# A two-helix minibinder against a Eubacteriales helix-turn-helix protein

The surface covered by the binder had two parts: a long, largely hydrophobic helical face, and a smaller, more polar patch where a helix near the N-terminus runs into a loop. The target was a helix-turn-helix family protein from Eubacteriales, possibly one domain of it, and the binder was a 63-residue pair of helices.

Target sequence: MKKSNFASNLTKLREMHGVTMDELSSHINVSKQSISKYEKGLIEPSYHTLVEISRAFNCSMDELTFGNITSVPKNPIELKVLIDRQFNDINQKLDEAKREIFNSIDEYFGYTQDDFLKK

Starting binder: SKKPKKLKKLAKEMIRFKKKMRKKFKKLLSSENGDIEKVVKYIYRAPRTIFKLLRKLRKILKS

This is the structural model for those sequences.
């Protein structure tokens, strides 16, 4: 029987990122109680929840489940890789948020792209 | 009337955060060799700000 490292890895990721259980619960739409139980190894997340956690912390599902999460890069190459990954992830998330904002503005005014052409 | 103003303010916060993040990375990487832990800590903590911005967005979209 093969056991995962998910519970301990979730705790490590959350603490490394300085994110509270409440903040994570709001981000991935699960209860704070569920996150606490995940971290205690009392329950396992659904596949969807596992995907959402991996996206939130920009780690692979394999790393999250069976990897050994560490906080410290060992050499300059690993540090540069970490910086690049995190920078790209943040930029991608901001671009997605910007698109959501623009879509909401269009919906609020009840218009399509044509309103921008009325200038 | 309130929703477009709130969304505009939030978009400005996102742009400001992106500029601030870029400035801070340059400063940390150029100033001190022995402070790798501070750089790593900042790198891992930046997504927390994204979580807060996305929470604000969800609240505005629901209103």
């Amino acid at each position: 029987m093969k056991k995962s490292n998910f519970a301990s890895n979730l705790t490590k990721l959350r603490e490394m990122h300085g994110v509270t259980m409440d903040e994570l619960s709001s981000h991935i739409n699960v209860s704070k109680q569920s996150i606490s139980k995940y971290e205690k190894g009392l329950i396992e997340p659904s596949y969807h929840t596992l995907v959402e956690i991996s996206r939130a912390f920009n780690c692979s599902m394999d790393e999250l489940t069976f990897g050994n999460i560490t906080s410290v890069p060992k050499n300059p190459i690993e540090l540069k890789v970490l910086i690049d990954r995190q920078f790209n992830d943040i930029n991608q998330k901001l671009d997605e948020a910007k698109r959501e904002i623009f879509n909401s503005i269009d919906e609020y005014f009840g218009y399509t792209q044509d309103d921008f052409l009325k200038k | 009337s309130k929703k477009p103003k709130k969304l505009k303010k939030l978009a400005k916060e996102m742009i400001r955060f992106k500029k601030k993040m870029r400035k801070k990375f340059k400063k940390l990487l150029s100033s001190e060799n022995g402070d790798i832990e501070k750089v790593v800590k900042y790198i891992y903590r930046a997504p927390r700000t994204i979580f807060k911005l996305l929470r604000k967005l969800r609240k505005i979209l629901k209103s």

At the outset, the binder's first helix lay along the target's Ile83, Phe87, Ile90, Leu94 and Ile101. Its second helix shared that face and also reached the patch from Met16 to Glu23. All structures and shifts in binding described here were computed, and none was checked by experiment. Each step was compared with the parent sequence, the best design up to that point.

## Step 1: Glu32 to Leu

The binder's Glu32, late in the first helix, had no lasting contact with the target. With leucine there, the design was predicted to bind more weakly, and the change was dropped. The variant could not be placed reliably, and no contact explained the loss.

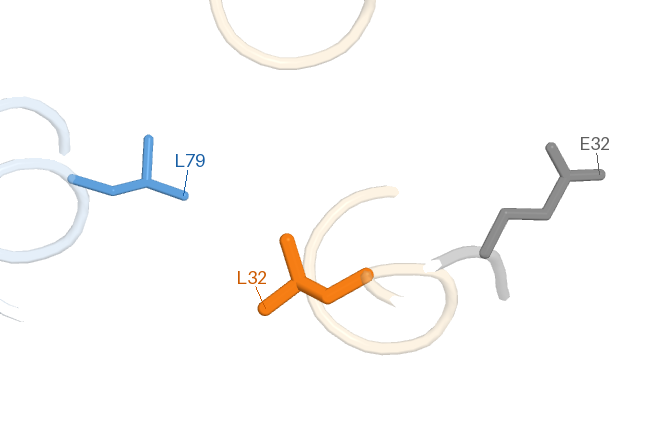
Glu32 to Leu near the target's Leu79, with the variant overlaid on the parent's pose, the old side chain gray, the new one orange and target residues blue. Each close-up shows one of several predicted models, with close polar atoms joined by dashes; the discussion ignores those that don't recur across predictions.

## Step 2: Lys18 to Glu, Ile36 to Ala, Pro47 to Gln

Lys18, in the binder's first helix, rested on the target's Leu94. In the second helix, Ile36 grazed the target's Leu79 and Pro47 lay against its His17. The predicted effect was strongly positive, and this variant became the parent sequence.

Glu18 stayed on Leu94 and formed a salt bridge with the target's Lys98, despite the like-charged Asp95 nearby. Gln47 kept His17, reached the target's Ile90 and hydrogen-bonded to its Gln86 and Asp89, while Ala36 made only glancing contact. The new polar pairings plausibly helped, as might removing a proline from a helix, but their shares could not be separated.

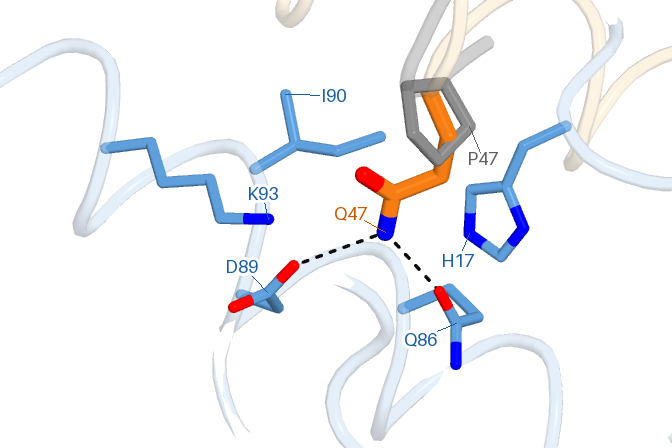
Pro47 to Gln among the target's His17, Gln86, Asp89, Ile90 and Lys93.

## Step 3: Tyr44 to Arg, Leu54 to Asn

On the binder's second helix, Tyr44 touched the target's Met16, His17 and Gln86, and Leu54 leaned on its Lys93. Predicted binding was essentially unchanged, so the parent stayed. Arg44 shifted toward the target's Glu15 and hydrogen-bonded to its backbone, while Asn54 only brushed Lys93 and Ala97. The new bond may have offset lost packing.

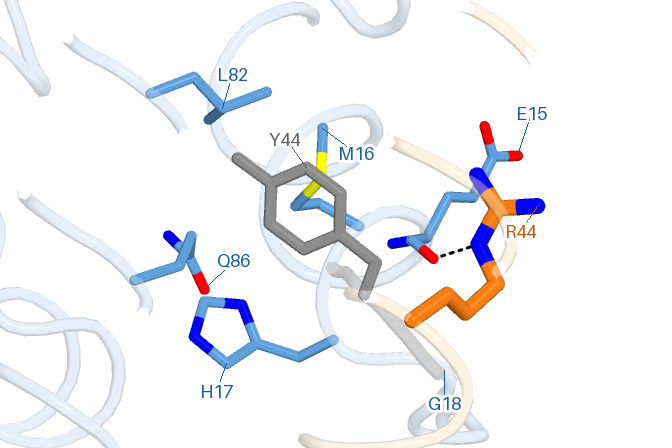
Tyr44 to Arg beside the target's Glu15, Met16, His17 and Gln86.

## Step 4: Glu32 to Leu

This change was tried again in the current parent, where the binder's Glu32 still had no steady partner. The predicted effect was negative, and glutamate was retained. Leu32 found no partner either. Some hydrophobic contacts elsewhere disappeared, including the binder's Met14 with the target's Ile101, but the link to position 32 was unclear.

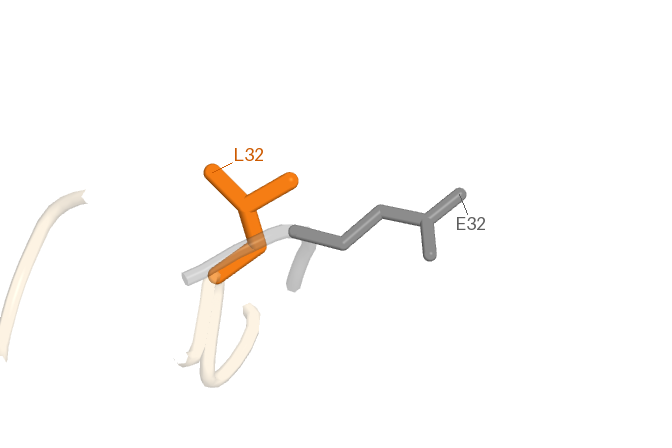
Glu32 to Leu, with the old binder overlaid on the new pose and no target residue near enough to draw.

## Step 5: Glu18 to Leu, Arg22 to Lys, Val40 to Leu

The binder's Glu18 touched the target's Leu94 and paired with its Lys98. One turn along, Arg22 lay on the target's Phe87 and hydrogen-bonded to its Asn91, while Val40 in the second helix met the target's Val72. The variant was predicted to bind much more weakly and was discarded. No dependable pose emerged. Leucine cannot form the salt bridge at position 18, though either of the other changes could also have contributed.

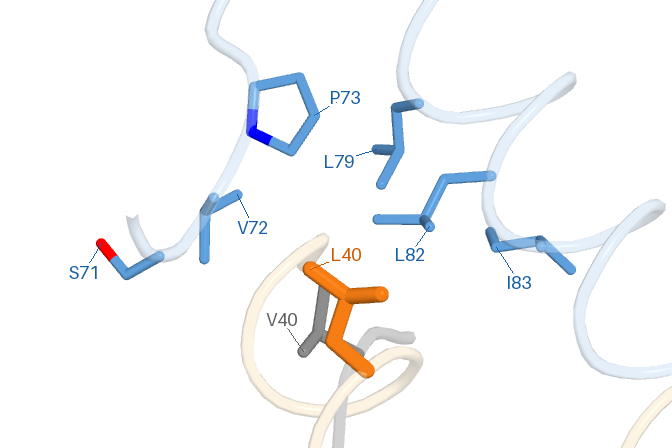
Val40 to Leu near the target's Val72, Pro73, Leu79, Leu82 and Ile83.

## Step 6: Gln47 to His

The binder's Gln47 sat between the target's His17 and Ile90, hydrogen-bonding to Gln86 and Asp89. Histidine weakened predicted binding, so glutamine remained. His47 preserved the packing and the bond to Gln86, but touched Asp89 without bonding to it. A flexible amide probably served this cluster of polar partners better than a rigid ring.

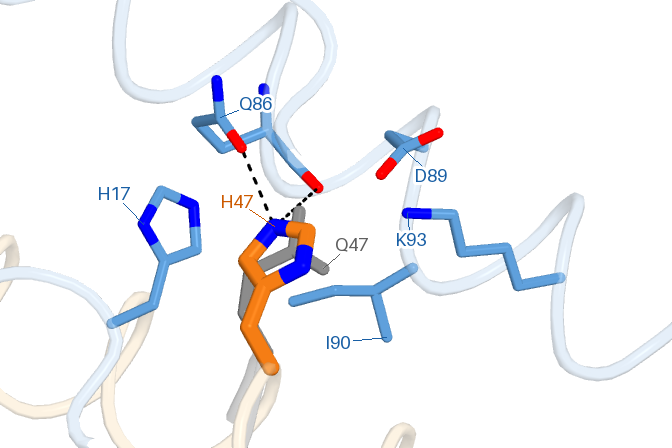
Gln47 to His with the target's His17, Gln86, Asp89 and Ile90.

## Step 7: Phe51 to Asn

Phe51, midway along the binder's second helix, lay against the target's Val19 and His27. The asparagine variant was predicted to bind more tightly and became the parent sequence. Asn51 gave up those contacts and hydrogen-bonded to the target's His17 backbone and to Lys93. It thus linked the two parts of the target surface, which apparently outweighed the ring's packing.

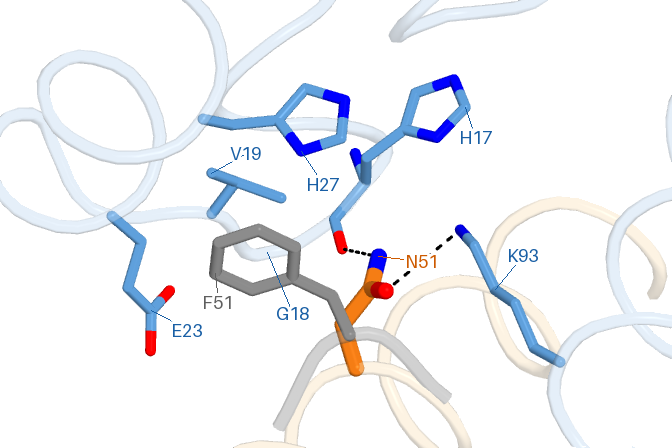
Phe51 to Asn amid the target's His17, Val19, His27 and Lys93.

## Step 8: Arg55 to Glu, Leu57 to Phe

Late in the binder's second helix, Arg55 hydrogen-bonded to the target's Gly18 backbone and formed a salt bridge with its Glu23. Leu57 nestled against the target's Ala97 and Ile101. The predicted effect was strongly negative, and neither change was kept. The pose was too uncertain to interpret, but glutamate could have repelled Glu23, and phenylalanine could have crowded the helical face.

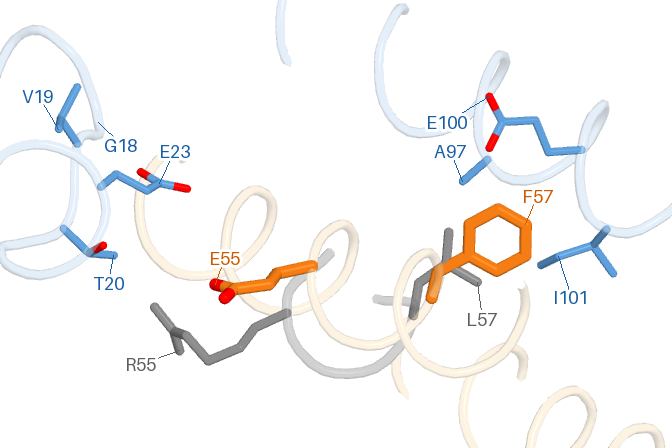
Arg55 to Glu and Leu57 to Phe, with the target's Gly18, Glu23, Ala97 and Ile101.

## Step 9: Ile43 to Trp

Ile43, on the binder's second helix, fitted against the target's Ile83, Gln86 and Phe87. Tryptophan was predicted to make binding far weaker and was rejected. No reliable arrangement of the complex was found, most likely because the large indole could not fit the space isoleucine had filled.

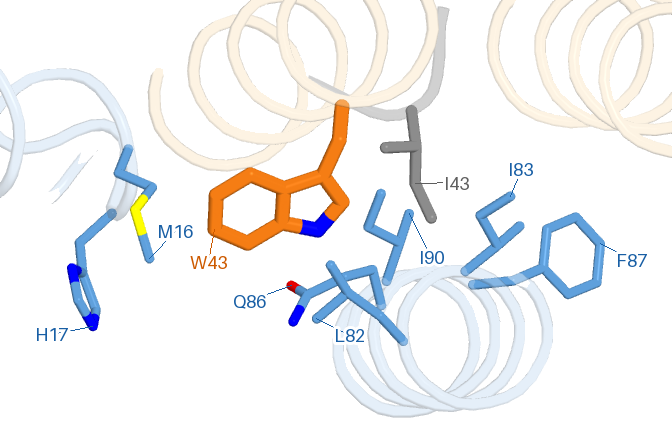
Ile43 to Trp facing the target's Leu82, Ile83, Gln86, Phe87 and Ile90.

## Step 10: Phe17 to Tyr, Arg58 to Lys

The binder's Phe17, in the first helix, contacted the target's Ile90 and Leu94. Arg58, near the end of the second, skimmed the target's Glu23. The predicted effect was about neutral, and the parent was retained. Neither new residue held a steady contact, suggesting that the original contacts were dispensable in this setting.

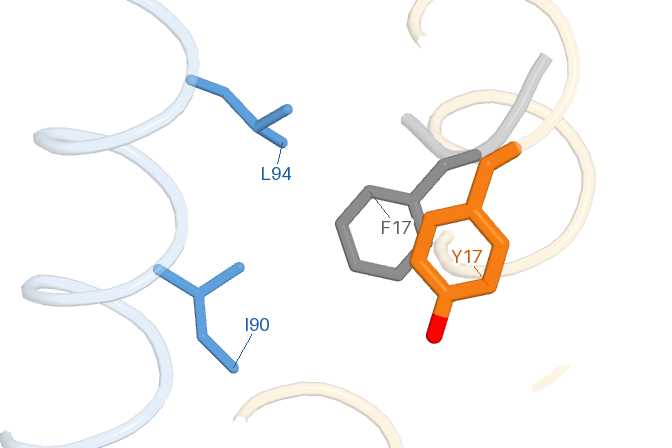
Phe17 to Tyr beside the target's Ile90 and Leu94.

## Step 11: Lys3 to Leu, Arg48 to Ser, Leu57 to Met

Lys3, at the binder's N-terminal end, had no stable contact. Arg48, in the second helix, stretched along the target's Met16, His17 and Gly18 and hydrogen-bonded to the Met16 backbone. The binder's Leu57 touched the target's Ala97 and Ile101. Much weaker binding was predicted, and the changes were dropped.

Ser48 still touched His17 and bonded to the Gly18 backbone, but lost Met16. Met57 kept the leucine's partners and added the target's Glu100, while Leu3 engaged nothing. Shortening residue 48 was a plausible cause, although contacts also vanished along the first helix.

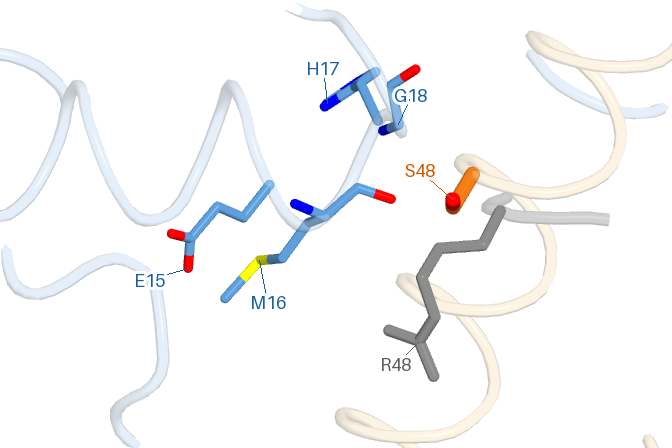
Arg48 to Ser next to the target's Met16, His17 and Gly18.

## Step 12: Ala36 to Lys, Arg55 to Pro

The binder's Ala36 sat against the target's Leu79, and Arg55 held the target's Gly18 backbone and Glu23. This pair was predicted to bind more weakly and was not adopted. Lys36 still met Leu79, but Pro55 had no lasting partner. Losing the arginine's polar bonds probably mattered, and proline may also have strained the helix.

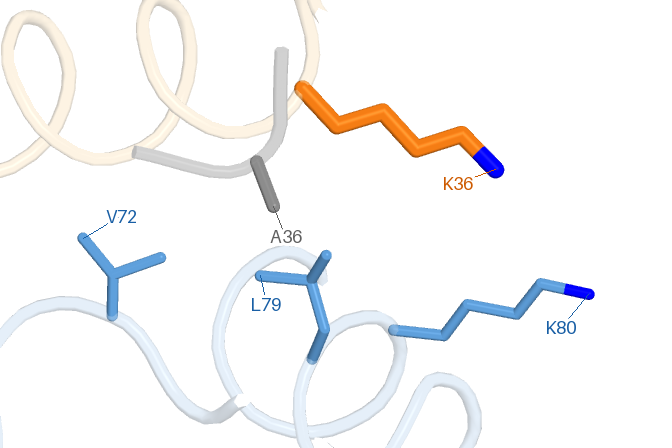
Ala36 to Lys near the target's Val72, Leu79 and Lys80.

## Step 13: Pro4 to Ala, Arg55 to Leu

Pro4, early in the binder's first helix, touched the target's Phe109, while Arg55 was bonded to the target's Gly18 and Glu23. The predicted effect was negative, leaving the parent in place. Ala4 maintained the Phe109 contact, whereas Leu55 made no steady one. Because leucine suits helices, the result pointed more to the missing polar bonds than to helix strain.

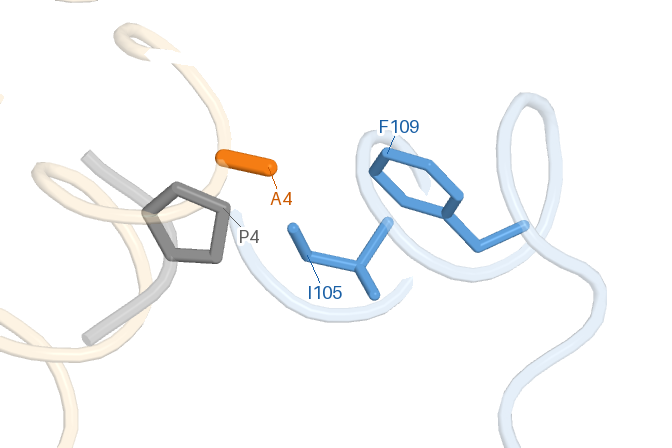
Pro4 to Ala with the target's Ile105 and Phe109.

## Step 14: Ile50 to Arg, Leu54 to Arg, Arg55 to Ala

On the binder's second helix, Ile50 lay among the target's Ile90, Lys93 and Leu94, Leu54 touched Lys93, and Arg55 reached the target's Gly18 and Glu23. Predicted binding fell sharply, and the variant was set aside. It had no trustworthy pose. Placing arginines by a hydrophobic surface and the positive Lys93 may have compounded the loss of Arg55.

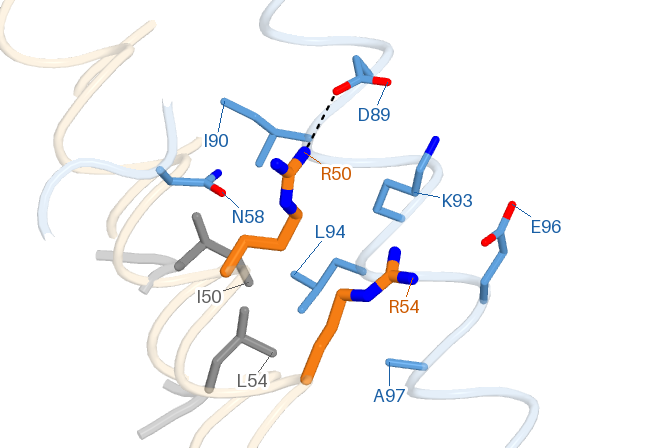
Ile50 to Arg and Leu54 to Arg opposite the target's Ile90, Lys93, Leu94 and Ala97.

## Step 15: Phe17 to Tyr, Leu29 to Ile, Arg55 to Gly

In the binder's first helix, Phe17 met the target's Ile90 and Leu94, and Leu29 grazed its Ile83. Arg55 again started with its bonds to the target's Gly18 and Glu23. The design was predicted to bind more weakly and was not kept. Ile29 remained in slight contact, while Tyr17 and Gly55 had no steady partners. Since Tyr17 had appeared in a neutral variant in step 10, position 55 was the likelier cause.

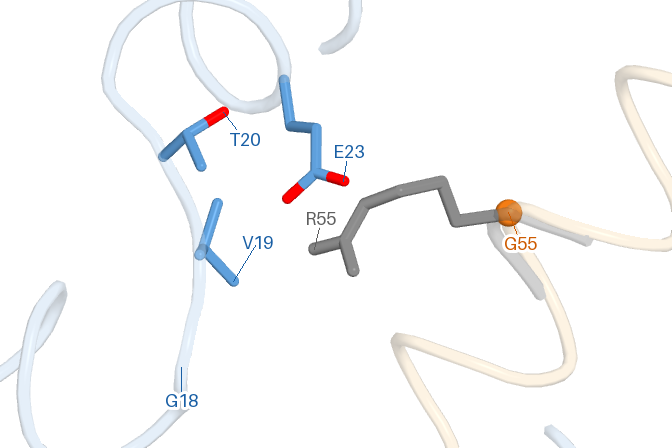
Arg55 to Gly beside the target's Gly18, Val19, Thr20 and Glu23.

## Step 16: Pro4 to Lys, Glu32 to Leu

The binder's Pro4 rested on the target's Phe109, and Glu32 had no persistent contact. Together the changes were predicted to tighten binding, and both entered the parent sequence. Lys4 reached the target's Ile105 and Tyr111 as well as Phe109, whereas Leu32 stayed unengaged. Leu32 alone had been unfavorable in earlier parents, so the lysine's longer aliphatic chain seemed the likelier source of the gain, though it was not tested alone.

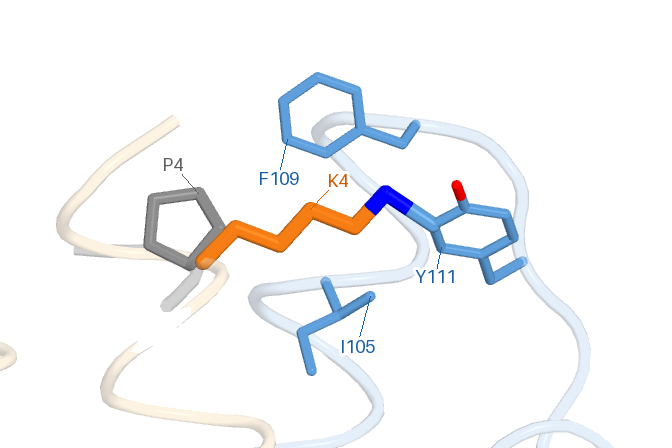
Pro4 to Lys against the target's Ile105, Phe109 and Tyr111.

## Step 17: Met14 to Ile, Leu29 to Arg, Arg45 to Lys

Met14, in the binder's first helix, touched the target's Ala97 and Ile101. Neither Leu29, further along, nor Arg45, in the second helix, had a steady partner in this parent. The predicted effect was positive, and all three changes were carried forward.

Arg29 formed a salt bridge with the target's Asp84, although it also approached the like-charged Lys80. Ile14 made only light contacts, and Lys45 had no lasting ones. Elsewhere, the binder's Leu54 gained the target's Ala97, and Leu57 gained Glu100. The salt bridge or this added packing may have helped, but no single change could be credited.

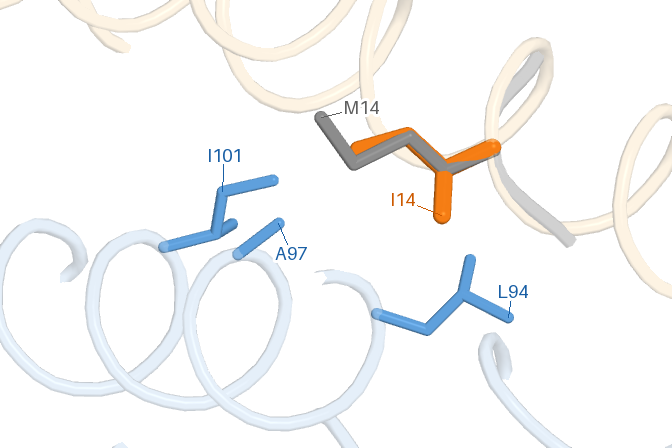
Met14 to Ile near the target's Leu94, Ala97 and Ile101.

## The best design and what the target favors

The design from step 17 was the best overall, combining the changes from steps 2, 7, 16 and 17. It was predicted to bind much more tightly than the starting binder, with a confidently modelled interface.

Final binder: SKKKKKLKKLAKEIIRFEKKMRKKFKKLRSSLNGDAEKVVKYIYKAQRTINKLLRKLRKILKS

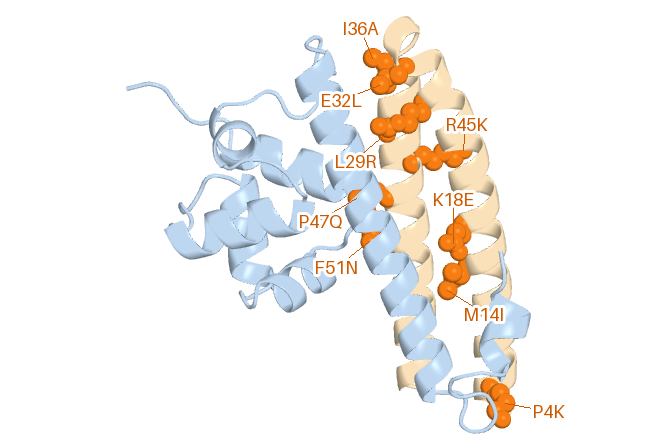
The whole final complex, with the target pale blue, the binder pale orange and side chains that differ from the start shown as orange spheres.

The predictions favored hydrophobic cover for the target's Ile83, Phe87, Ile90, Leu94, Ala97 and Ile101, supplied chiefly by the binder's Leu7, Met21, Phe25, Ile43, Ile50 and Leu57. Moderate size appeared to matter at position 43, where tryptophan alone caused a large predicted loss.

Between that face and the target's His17, the predictions favored amides: the binder's Gln47 for the target's Gln86 and Asp89, and Asn51 for the His17 backbone and Lys93. Each outperformed a ring in a direct comparison. The binder's Arg48 and Arg55 suited the exposed backbone of the target's Met16 and Gly18, with Arg55 also pairing with Glu23. Every variant lacking either arginine fared worse, though all carried other changes.

Grouped changes also supported complementary charges along the edge, with the binder's Glu18 facing the target's Lys98 and Arg29 facing Asp84, and a long side chain at binder position 4. The predictions argued against excess bulk at 43, positive charges at 50 and 54, giving up the arginines at 48 and 55, and adding leucine by itself at 32, where it found nothing to touch.